The target is a bacterial carrier domain-containing protein. Its binding site combines an aspartate-rich loop with neighbouring helices that offer both polar and nonpolar side chains.

Target sequence: MKTAEALHQAVASALRGIAPEADIDSIDPAASLREQLDLDSFDFLNVLITLQETVGVDIPEADYGRVDSLNALVAYLMAA

The binder is an antibody Fv, starting from: VH: QITLKESGPTLVKPTQTLTLTCTVSGFSVSDRTLHWIRQPPGKALEWLGVILRKGTTNYNAAFMSRLTITKDNSKNQVVLTMNNMDPVDTATYYCARLNTWVNSADYWGQGTLVTVSS VL: DIQMTQSPSSLSASVGDRVTITCKASQDVAPVLAWYQQKPGKAPKLLIYDATNRATGVPDRFSGSGYGTDFTFTISSLQPEDIATYFCQQRFSPEATFGQGTKLEIK

Computed backbone of the complex, before any changes:
Amino acid sequence: MKTAEALHQAVASALRGIAPEADIDSIDPAASLREQLDLDSFDFLNVLITLQETVGVDIPEADYGRVDSLNALVAYLMAA
Amino acid sequence: QITLKESGPTLVKPTQTLTLTCTVSGFSVSDRTLHWIRQPPGKALEWLGVILRKGTTNYNAAFMSRLTITKDNSKNQVVLTMNNMDPVDTATYYCARLNTWVNSADYWGQGTLVTVSS
Amino acid sequence: DIQMTQSPSSLSASVGDRVTITCKASQDVAPVLAWYQQKPGKAPKLLIYDATNRATGVPDRFSGSGYGTDFTFTISSLQPEDIATYFCQQRFSPEATFGQGTKLEIK
Repeated sequence: MKTAEALHQAVASALRGIAPEADIDSIDPAASLREQLDLDSFDFLNVLITLQETVGVDIPEADYGRVDSLNALVAYLMAA
Repeated sequence: QITLKESGPTLVKPTQTLTLTCTVSGFSVSDRTLHWIRQPPGKALEWLGVILRKGTTNYNAAFMSRLTITKDNSKNQVVLTMNNMDPVDTATYYCARLNTWVNSADYWGQGTLVTVSS
Repeated sequence: DIQMTQSPSSLSASVGDRVTITCKASQDVAPVLAWYQQKPGKAPKLLIYDATNRATGVPDRFSGSGYGTDFTFTISSLQPEDIATYFCQQRFSPEATFGQGTKLEIK
């Protein structure tokens, strides 16, 4: 069952795996993940790929611009 | 123990600039997102803006032309500056800390009432 | 700007009553909806986050439900110390917005 809590944990795990030096406990969930964590496009893509695998949800390239905050990403994963 | 405390003038004349300081202890302002929120007497809370740990700011569009939020990491403070005060800006002003995983303000200051009148 | 419409604006109930307050968002805020309690002269206190989760130390009689645009806050058995104003807040968007509040009184 998908819950917001479970998806928060999945996203945190993916971010820690891709950007292990990032302080994800201090980010603003409404603000840009890429800007707050200094993620380049390659790192962000890998976060999304990891989430598609671990959560079992497709994120088409057309939607990458719509999931650039923790809030938007969790909402996207919840709705799929 | 985490505390936030708002300080500054309690009376401001119309057209003057308000400067409020939020002094925090129990955490570093360099590590957290801080909000400013106000509440006019008897009315709803209004979010004014936020400053992220790295200093990026985001402001309520209704106030952005006269609002500035800054940090002083060495003093562990966040500062609100609001220009051109008007009597409708009379409110209690709060600073608050964002908790990422709670996705809400988990600690608030006690607030400071600012009255704008001649 | 996401508008939060809260109802009722005021409410009077007896000790032991079940109290229900609703909050409607003008657009989808997923679960990013909080409920606060504010007693006179005090700062707001977070009760519920992400629509359904009680904050630390919040009694079991407080609960929340909903997802998307329609949210409900419930006090299962009203206590005398629950006199306060209650309001919802969305923070899905960077610009947080608050409901107008519900003033709860005990008759």

HC and LC mark binder residues of the heavy and light chains, each numbered sequentially; residues without a prefix belong to the target. All structures and binding effects are computed, not measured. Each variant is built on the baseline, the best design so far.

At the start, HC W101 lies against H8, A12, I24, D25 and L70. LC R91 forms a salt bridge with D28, and HC K54 another with D38.

## Variant 1

HC N103->L + LC R91->L is predicted to leave the binder's hold far looser than the baseline's. HC N103 hydrogen-bonds to N71, and LC R91 pairs with D28. A leucine side chain can do neither, which may explain the loss, although the variant has no reliable modelled position.

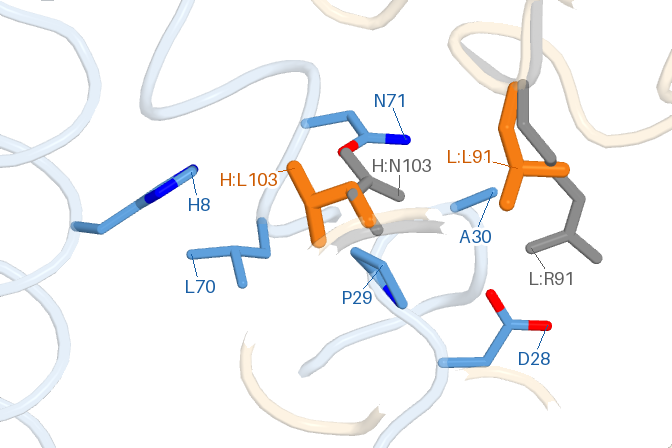
HC N103->L + LC R91->L is overlaid on the earlier pose near D28, P29 and N71, with old side chains gray, new ones orange and target residues blue. In every panel, a dashed line is a polar contact in that particular model; the discussion ignores those that don't recur across predictions.

## Variant 2

Introducing HC R53->K + HC L98->K + HC N103->G sharply lowers predicted affinity. In the baseline, HC R53 meets S26, HC L98 covers D28 and P29, and HC N103 bonds to N71. Burying a lysine or removing the amide could be costly, but the new contacts are too uncertain to tell.

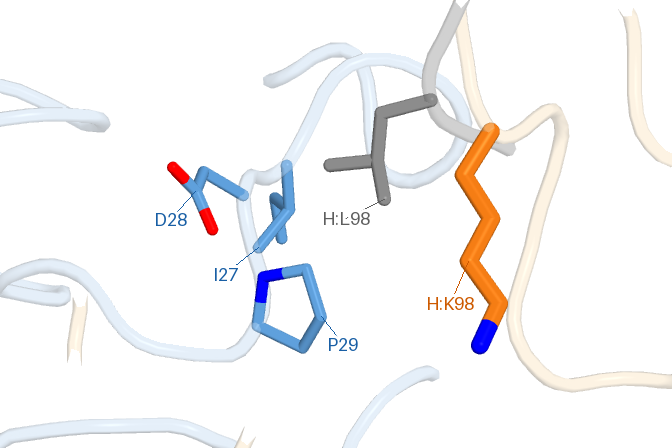
HC L98->K is shown with I27, D28 and P29.

## Variant 3

With HC N99->R + LC P31->Y + LC R91->H, the complex is expected to be more stable, and this becomes the baseline. Where proline only grazes A4, LC Y31 lies against A4, V74 and M78 and hydrogen-bonds to H8, matching a ring and a hydroxyl to a nonpolar patch with a polar edge. LC H91 trades the D28 salt bridge for a hydrogen bond, while HC position 99 remains without a lasting contact. Some HC contacts with I27, D28 and Q36 lapse. The net gain cannot be assigned to any one replacement.

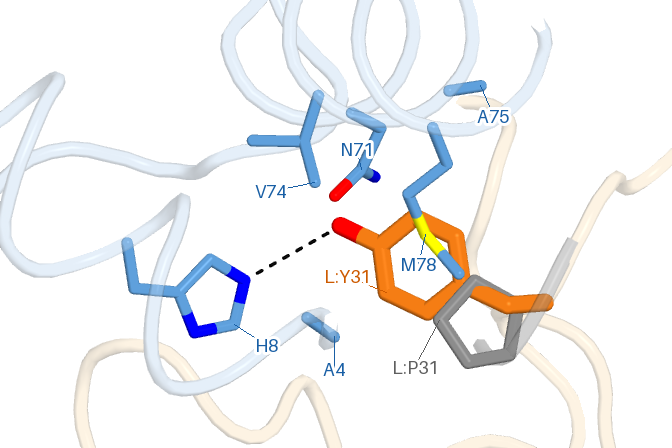
LC P31->Y is shown with A4, H8, V74 and M78.

## Variant 4

The prediction is that HC L52->K + LC P94->H greatly weakens binding. HC L52 rests on D28 and LC P94 on A30, and no dependable arrangement emerges without them. Lysine might seem a natural partner for D28, but any attraction apparently fails to offset the changes in packing or loop shape.

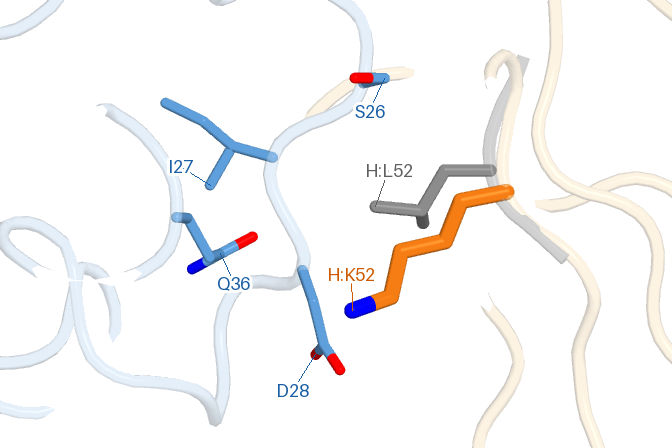
HC L52->K is shown with S26, I27, D28 and Q36.

## Variant 5

Following HC R53->M + LC A30->V + LC S93->M, the modelled complex is about equally stable, so the baseline stays. HC M53 gives up a salt bridge to D23, LC V30 settles against A75, and LC M93, like serine, only brushes A30. Packing elsewhere grows at A75 and recedes at A12, N71 and A72, so gains and losses may cancel.

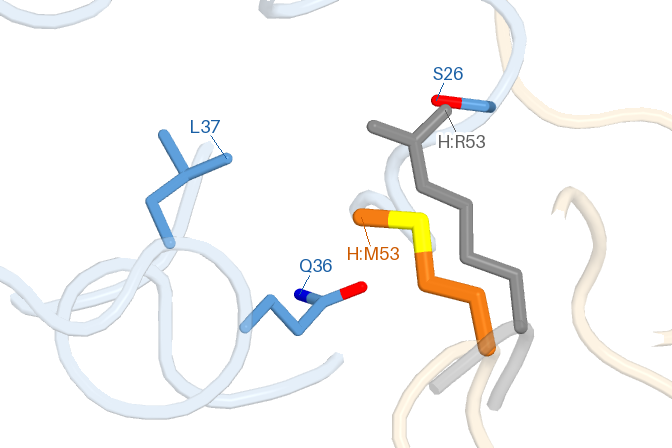
HC R53->M is shown near S26, Q36 and L37, with the old binder overlaid on the new pose.

## Variant 6

Predicted binding after LC H91->F is far worse than the baseline's. The backbone hydrogen bond to N71 survives, but the bond to D28 disappears. Phenylalanine lacks histidine's ring nitrogens, which suggests that this carboxylate needs a polar partner.

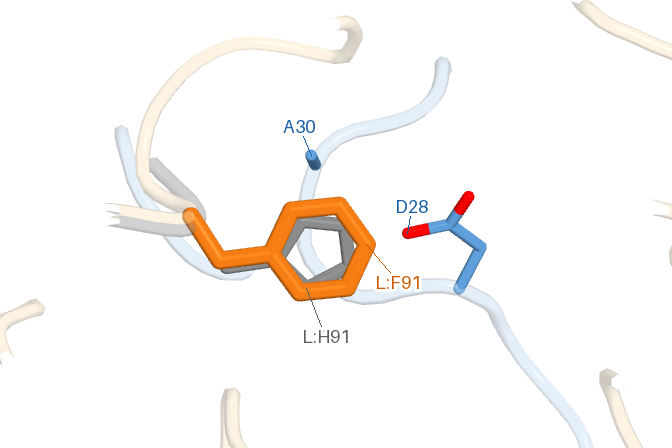
LC H91->F is shown with D28 and A30.

## Variant 7

LC V32->S leaves the computed hold on the target far looser. Valine sits against N71, and the serine variant cannot be placed reliably. The branched nonpolar side chain may both fill space and support the loop carrying LC Y31.

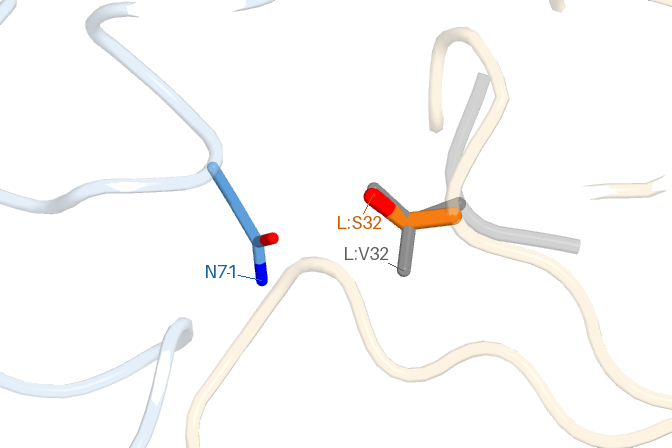
LC V32->S is shown beside N71.

## Variant 8

Introducing HC L52->M + LC H91->F greatly lowers predicted affinity. Methionine only skims D28 and A31, where leucine rests against D28. LC F91 gains contact with A30 but again loses the D28 hydrogen bond. That replacement is very damaging alone, so methionine's share is unclear.

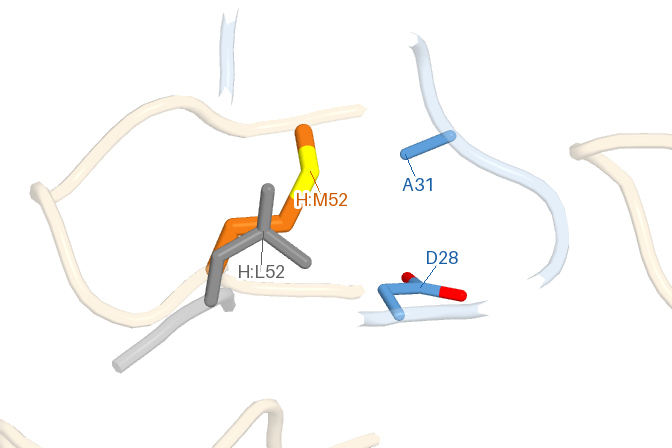
HC L52->M is shown near D28 and A31, with the old binder overlaid on the new pose.

## Variant 9

If the binder acquires HC L52->K + HC N58->H + LC V32->N, the complex is expected to be far less stable. HC N58 has no persistent contact, whereas HC L52 and LC V32 lean on D28 and N71, respectively. Making both nonpolar residues polar is a plausible cause, though there is no trustworthy structure to confirm it.

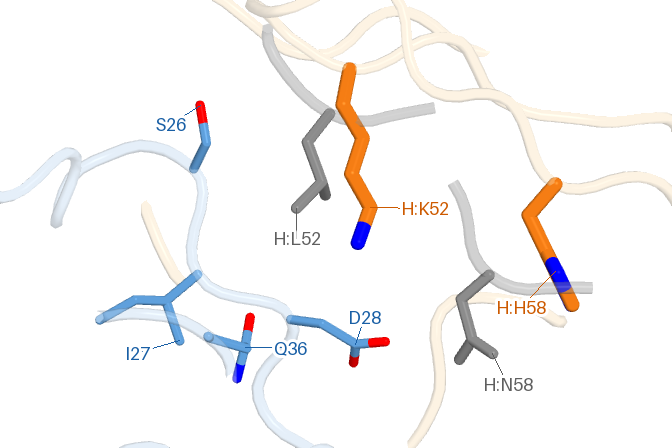
HC L52->K + HC N58->H is shown with S26, I27, D28 and Q36.

## Variant 10

HC W101->E + LC H91->W is predicted to weaken binding severely. Glutamate abandons tryptophan's broad contact with H8, A12, I24 and L70 and brings a negative charge near D25. LC W91 loses the bond to D28, and LC F92 its backbone bond to N71. Either replacement could account for much of the loss.

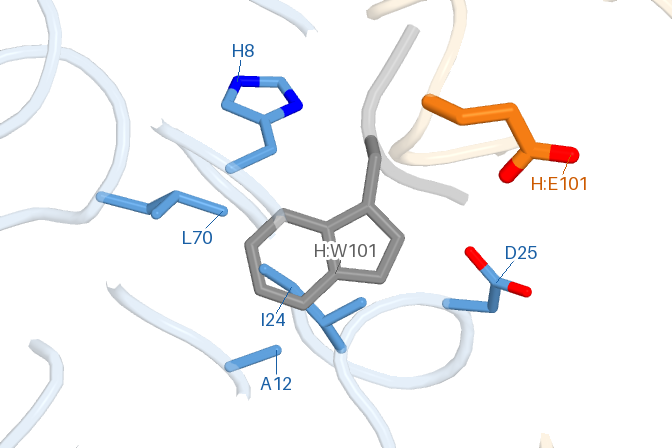
HC W101->E is shown with H8, A12, I24, D25 and L70.

## Variant 11

Following HC R53->G + HC N58->S, the modelled complex is about as stable as before, and neither replacement is kept. Glycine forfeits the D23 salt bridge and most contact with S26, while HC L52 gains contact with Q36. HC position 58 still has no steady partner. As in variant 5, the D23 bridge appears dispensable.

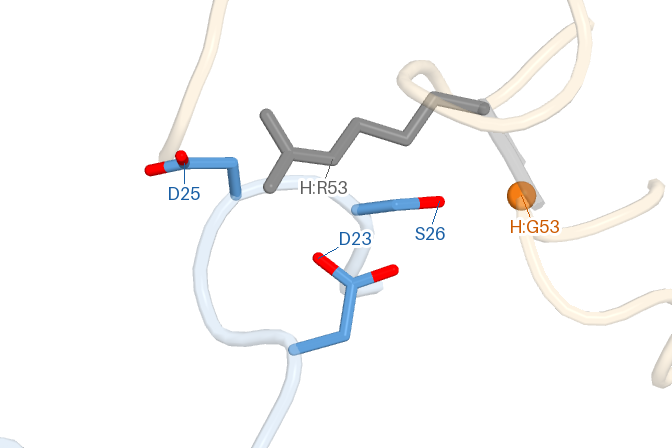
HC R53->G is shown with D23, D25 and S26.

## Variant 12

Predicted binding after HC V102->L is better than the baseline's, and the replacement is carried forward. Neither side chain touches the target consistently. However, nearby HC T100 gains a hydrogen bond to the I27 backbone and packing against I27 and P29, so leucine may act indirectly by adjusting the third HC binding loop.

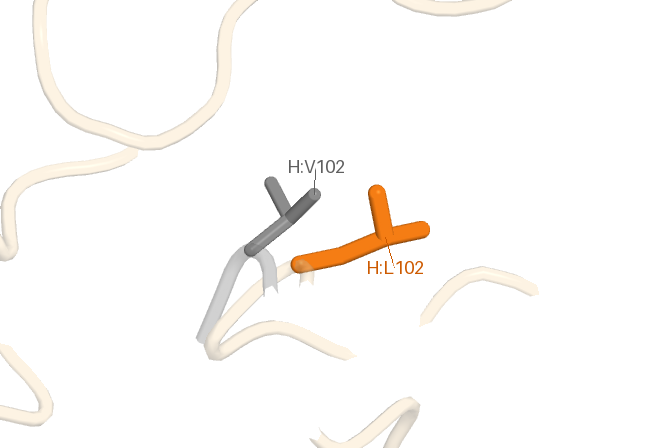
HC V102->L is shown with no target residue close enough to draw.

## Variant 13

HC T33->V + HC A105->F leaves the predicted hold tighter, giving a new baseline. Valine, similar to threonine in shape but without its hydroxyl, exchanges a hydrogen bond to the S26 backbone for packing against I27. HC position 105 has no steady contact before or after. Elsewhere, HC H35 gains a hydrogen bond to D28 and LC F92 reaches A75, while HC T100 leaves P29. The benefit could be direct, indirect or both.

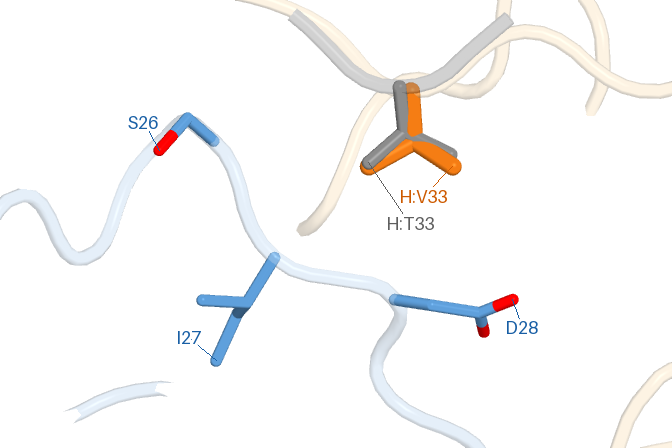
HC T33->V is shown with S26, I27 and D28.

## Variant 14

Introducing HC D31->L + HC K54->M + HC N103->D steeply lowers computed affinity. Leucine removes a like charge near D23, but methionine loses the D38 salt bridge and aspartate the hydrogen bond to N71. HC T100 also releases the backbone of D25 and I27. These losses probably outweigh any relief from repulsion.

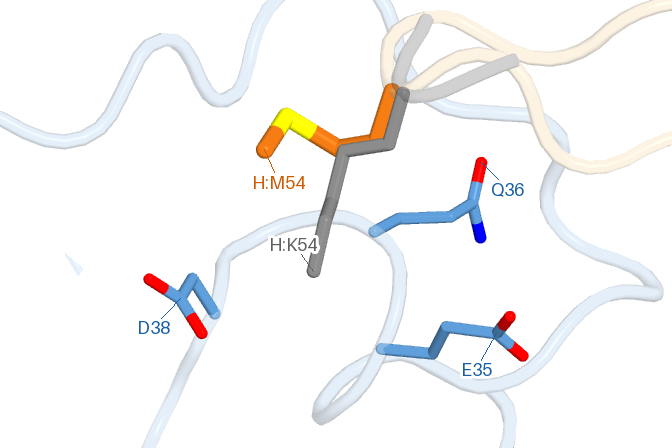
HC K54->M is shown with E35, Q36 and D38.

## Variant 15

With LC H91->R, the complex is expected to be far less stable. Restoring the original arginine recovers the D28 salt bridge but sacrifices contact with A30. HC L98 also loses its packing against D28, HC T100 its packing against I27, and HC W101 its bond to D25. In this setting, the longer side chain seems to disturb the surrounding fit despite its complementary charge.

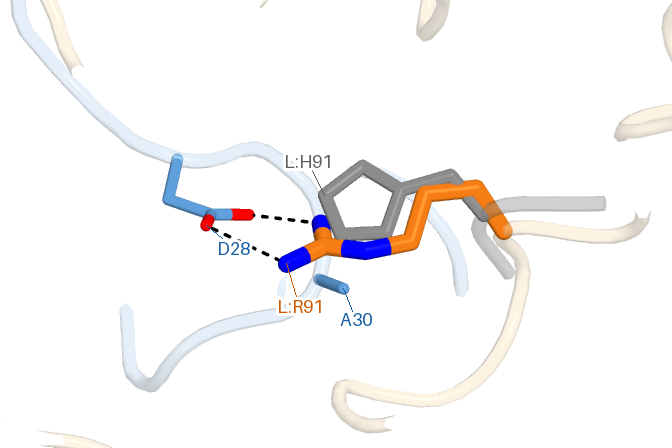
LC H91->R is shown with D28 and A30.

## Variant 16

The prediction is that HC R32->N leaves binding essentially unchanged, so the baseline stands. Arginine only grazes D25 and S26, and asparagine only S26, consistent with a peripheral position. LC H91 gains packing against D28, while HC T56 loses a hydrogen bond to E35.

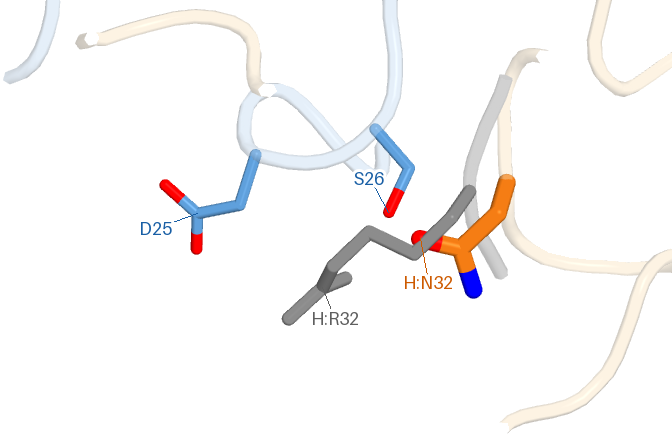
HC R32->N is shown with D25 and S26.

## Variant 17

Following LC F92->Y, the modelled complex is about equally stable, and the replacement is not adopted. Tyrosine keeps the backbone bond to N71 and the packing against N71 and A72, though not A75. Its added hydroxyl finds no evident partner.

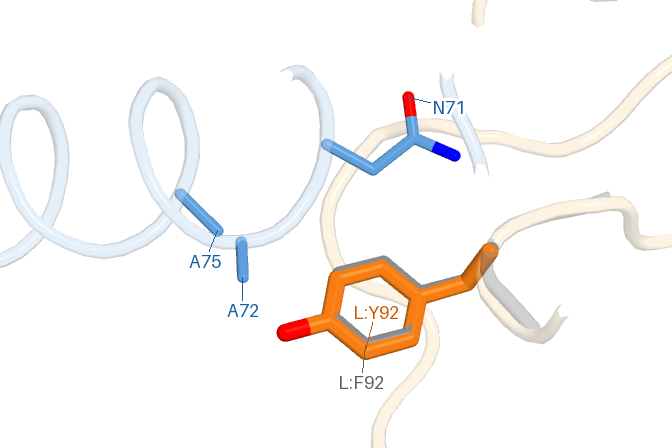
LC F92->Y is shown with N71, A72 and A75.

## The resulting design

The best design overall is variant 13, predicted to bind far better than the start, with a confidently modelled interface. It carries HC T33->V + HC N99->R + HC V102->L + HC A105->F + LC P31->Y + LC R91->H.

Final sequence: VH: QITLKESGPTLVKPTQTLTLTCTVSGFSVSDRVLHWIRQPPGKALEWLGVILRKGTTNYNAAFMSRLTITKDNSKNQVVLTMNNMDPVDTATYYCARLRTWLNSFDYWGQGTLVTVSS VL: DIQMTQSPSSLSASVGDRVTITCKASQDVAYVLAWYQQKPGKAPKLLIYDATNRATGVPDRFSGSGYGTDFTFTISSLQPEDIATYFCQQHFSPEATFGQGTKLEIK

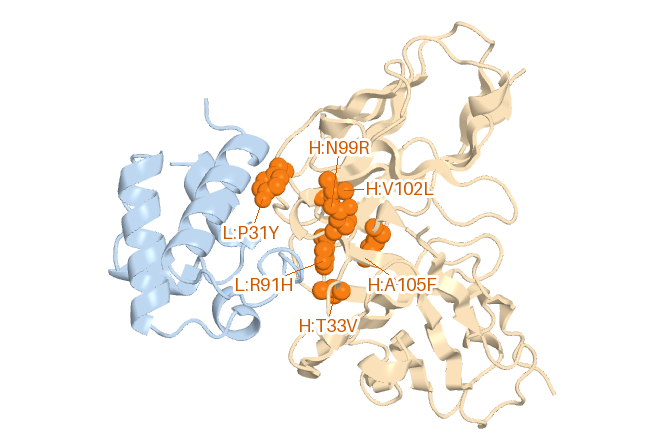
The final complex is shown with the target pale blue, the binder pale orange and side chains that differ from the start as orange spheres.

Along the target's acidic loop, the predictions favor close fit over charge alone. D28 is best served by a compact hydrogen-bonding histidine at LC 91, supported by HC H35 and flanked by nonpolar HC L52 and HC L98. HC T100 bonds to the loop's backbone, apparently helped by leucine at HC 102, and HC V33 covers I27.

On the helices, the predictions favor aromatic side chains: HC W101 against H8, A12, I24 and L70, LC Y31 against A4, V74 and M78, and either phenylalanine or tyrosine at LC 92. They also favor keeping nonpolar LC V32 and the amide of HC N103 beside N71, and positive HC K54 beside D38. Of these preferences, only those at LC 32, LC 91, LC 92 and HC 102 rest on single replacements.

HC positions 32, 53 and 58 appear tolerant of change. The predictions argue against phenylalanine or arginine at LC 91 and serine at LC 32. With less certainty, because other replacements accompany them, they also disfavor lysine at HC 52 and acidic side chains at HC 101 or HC 103.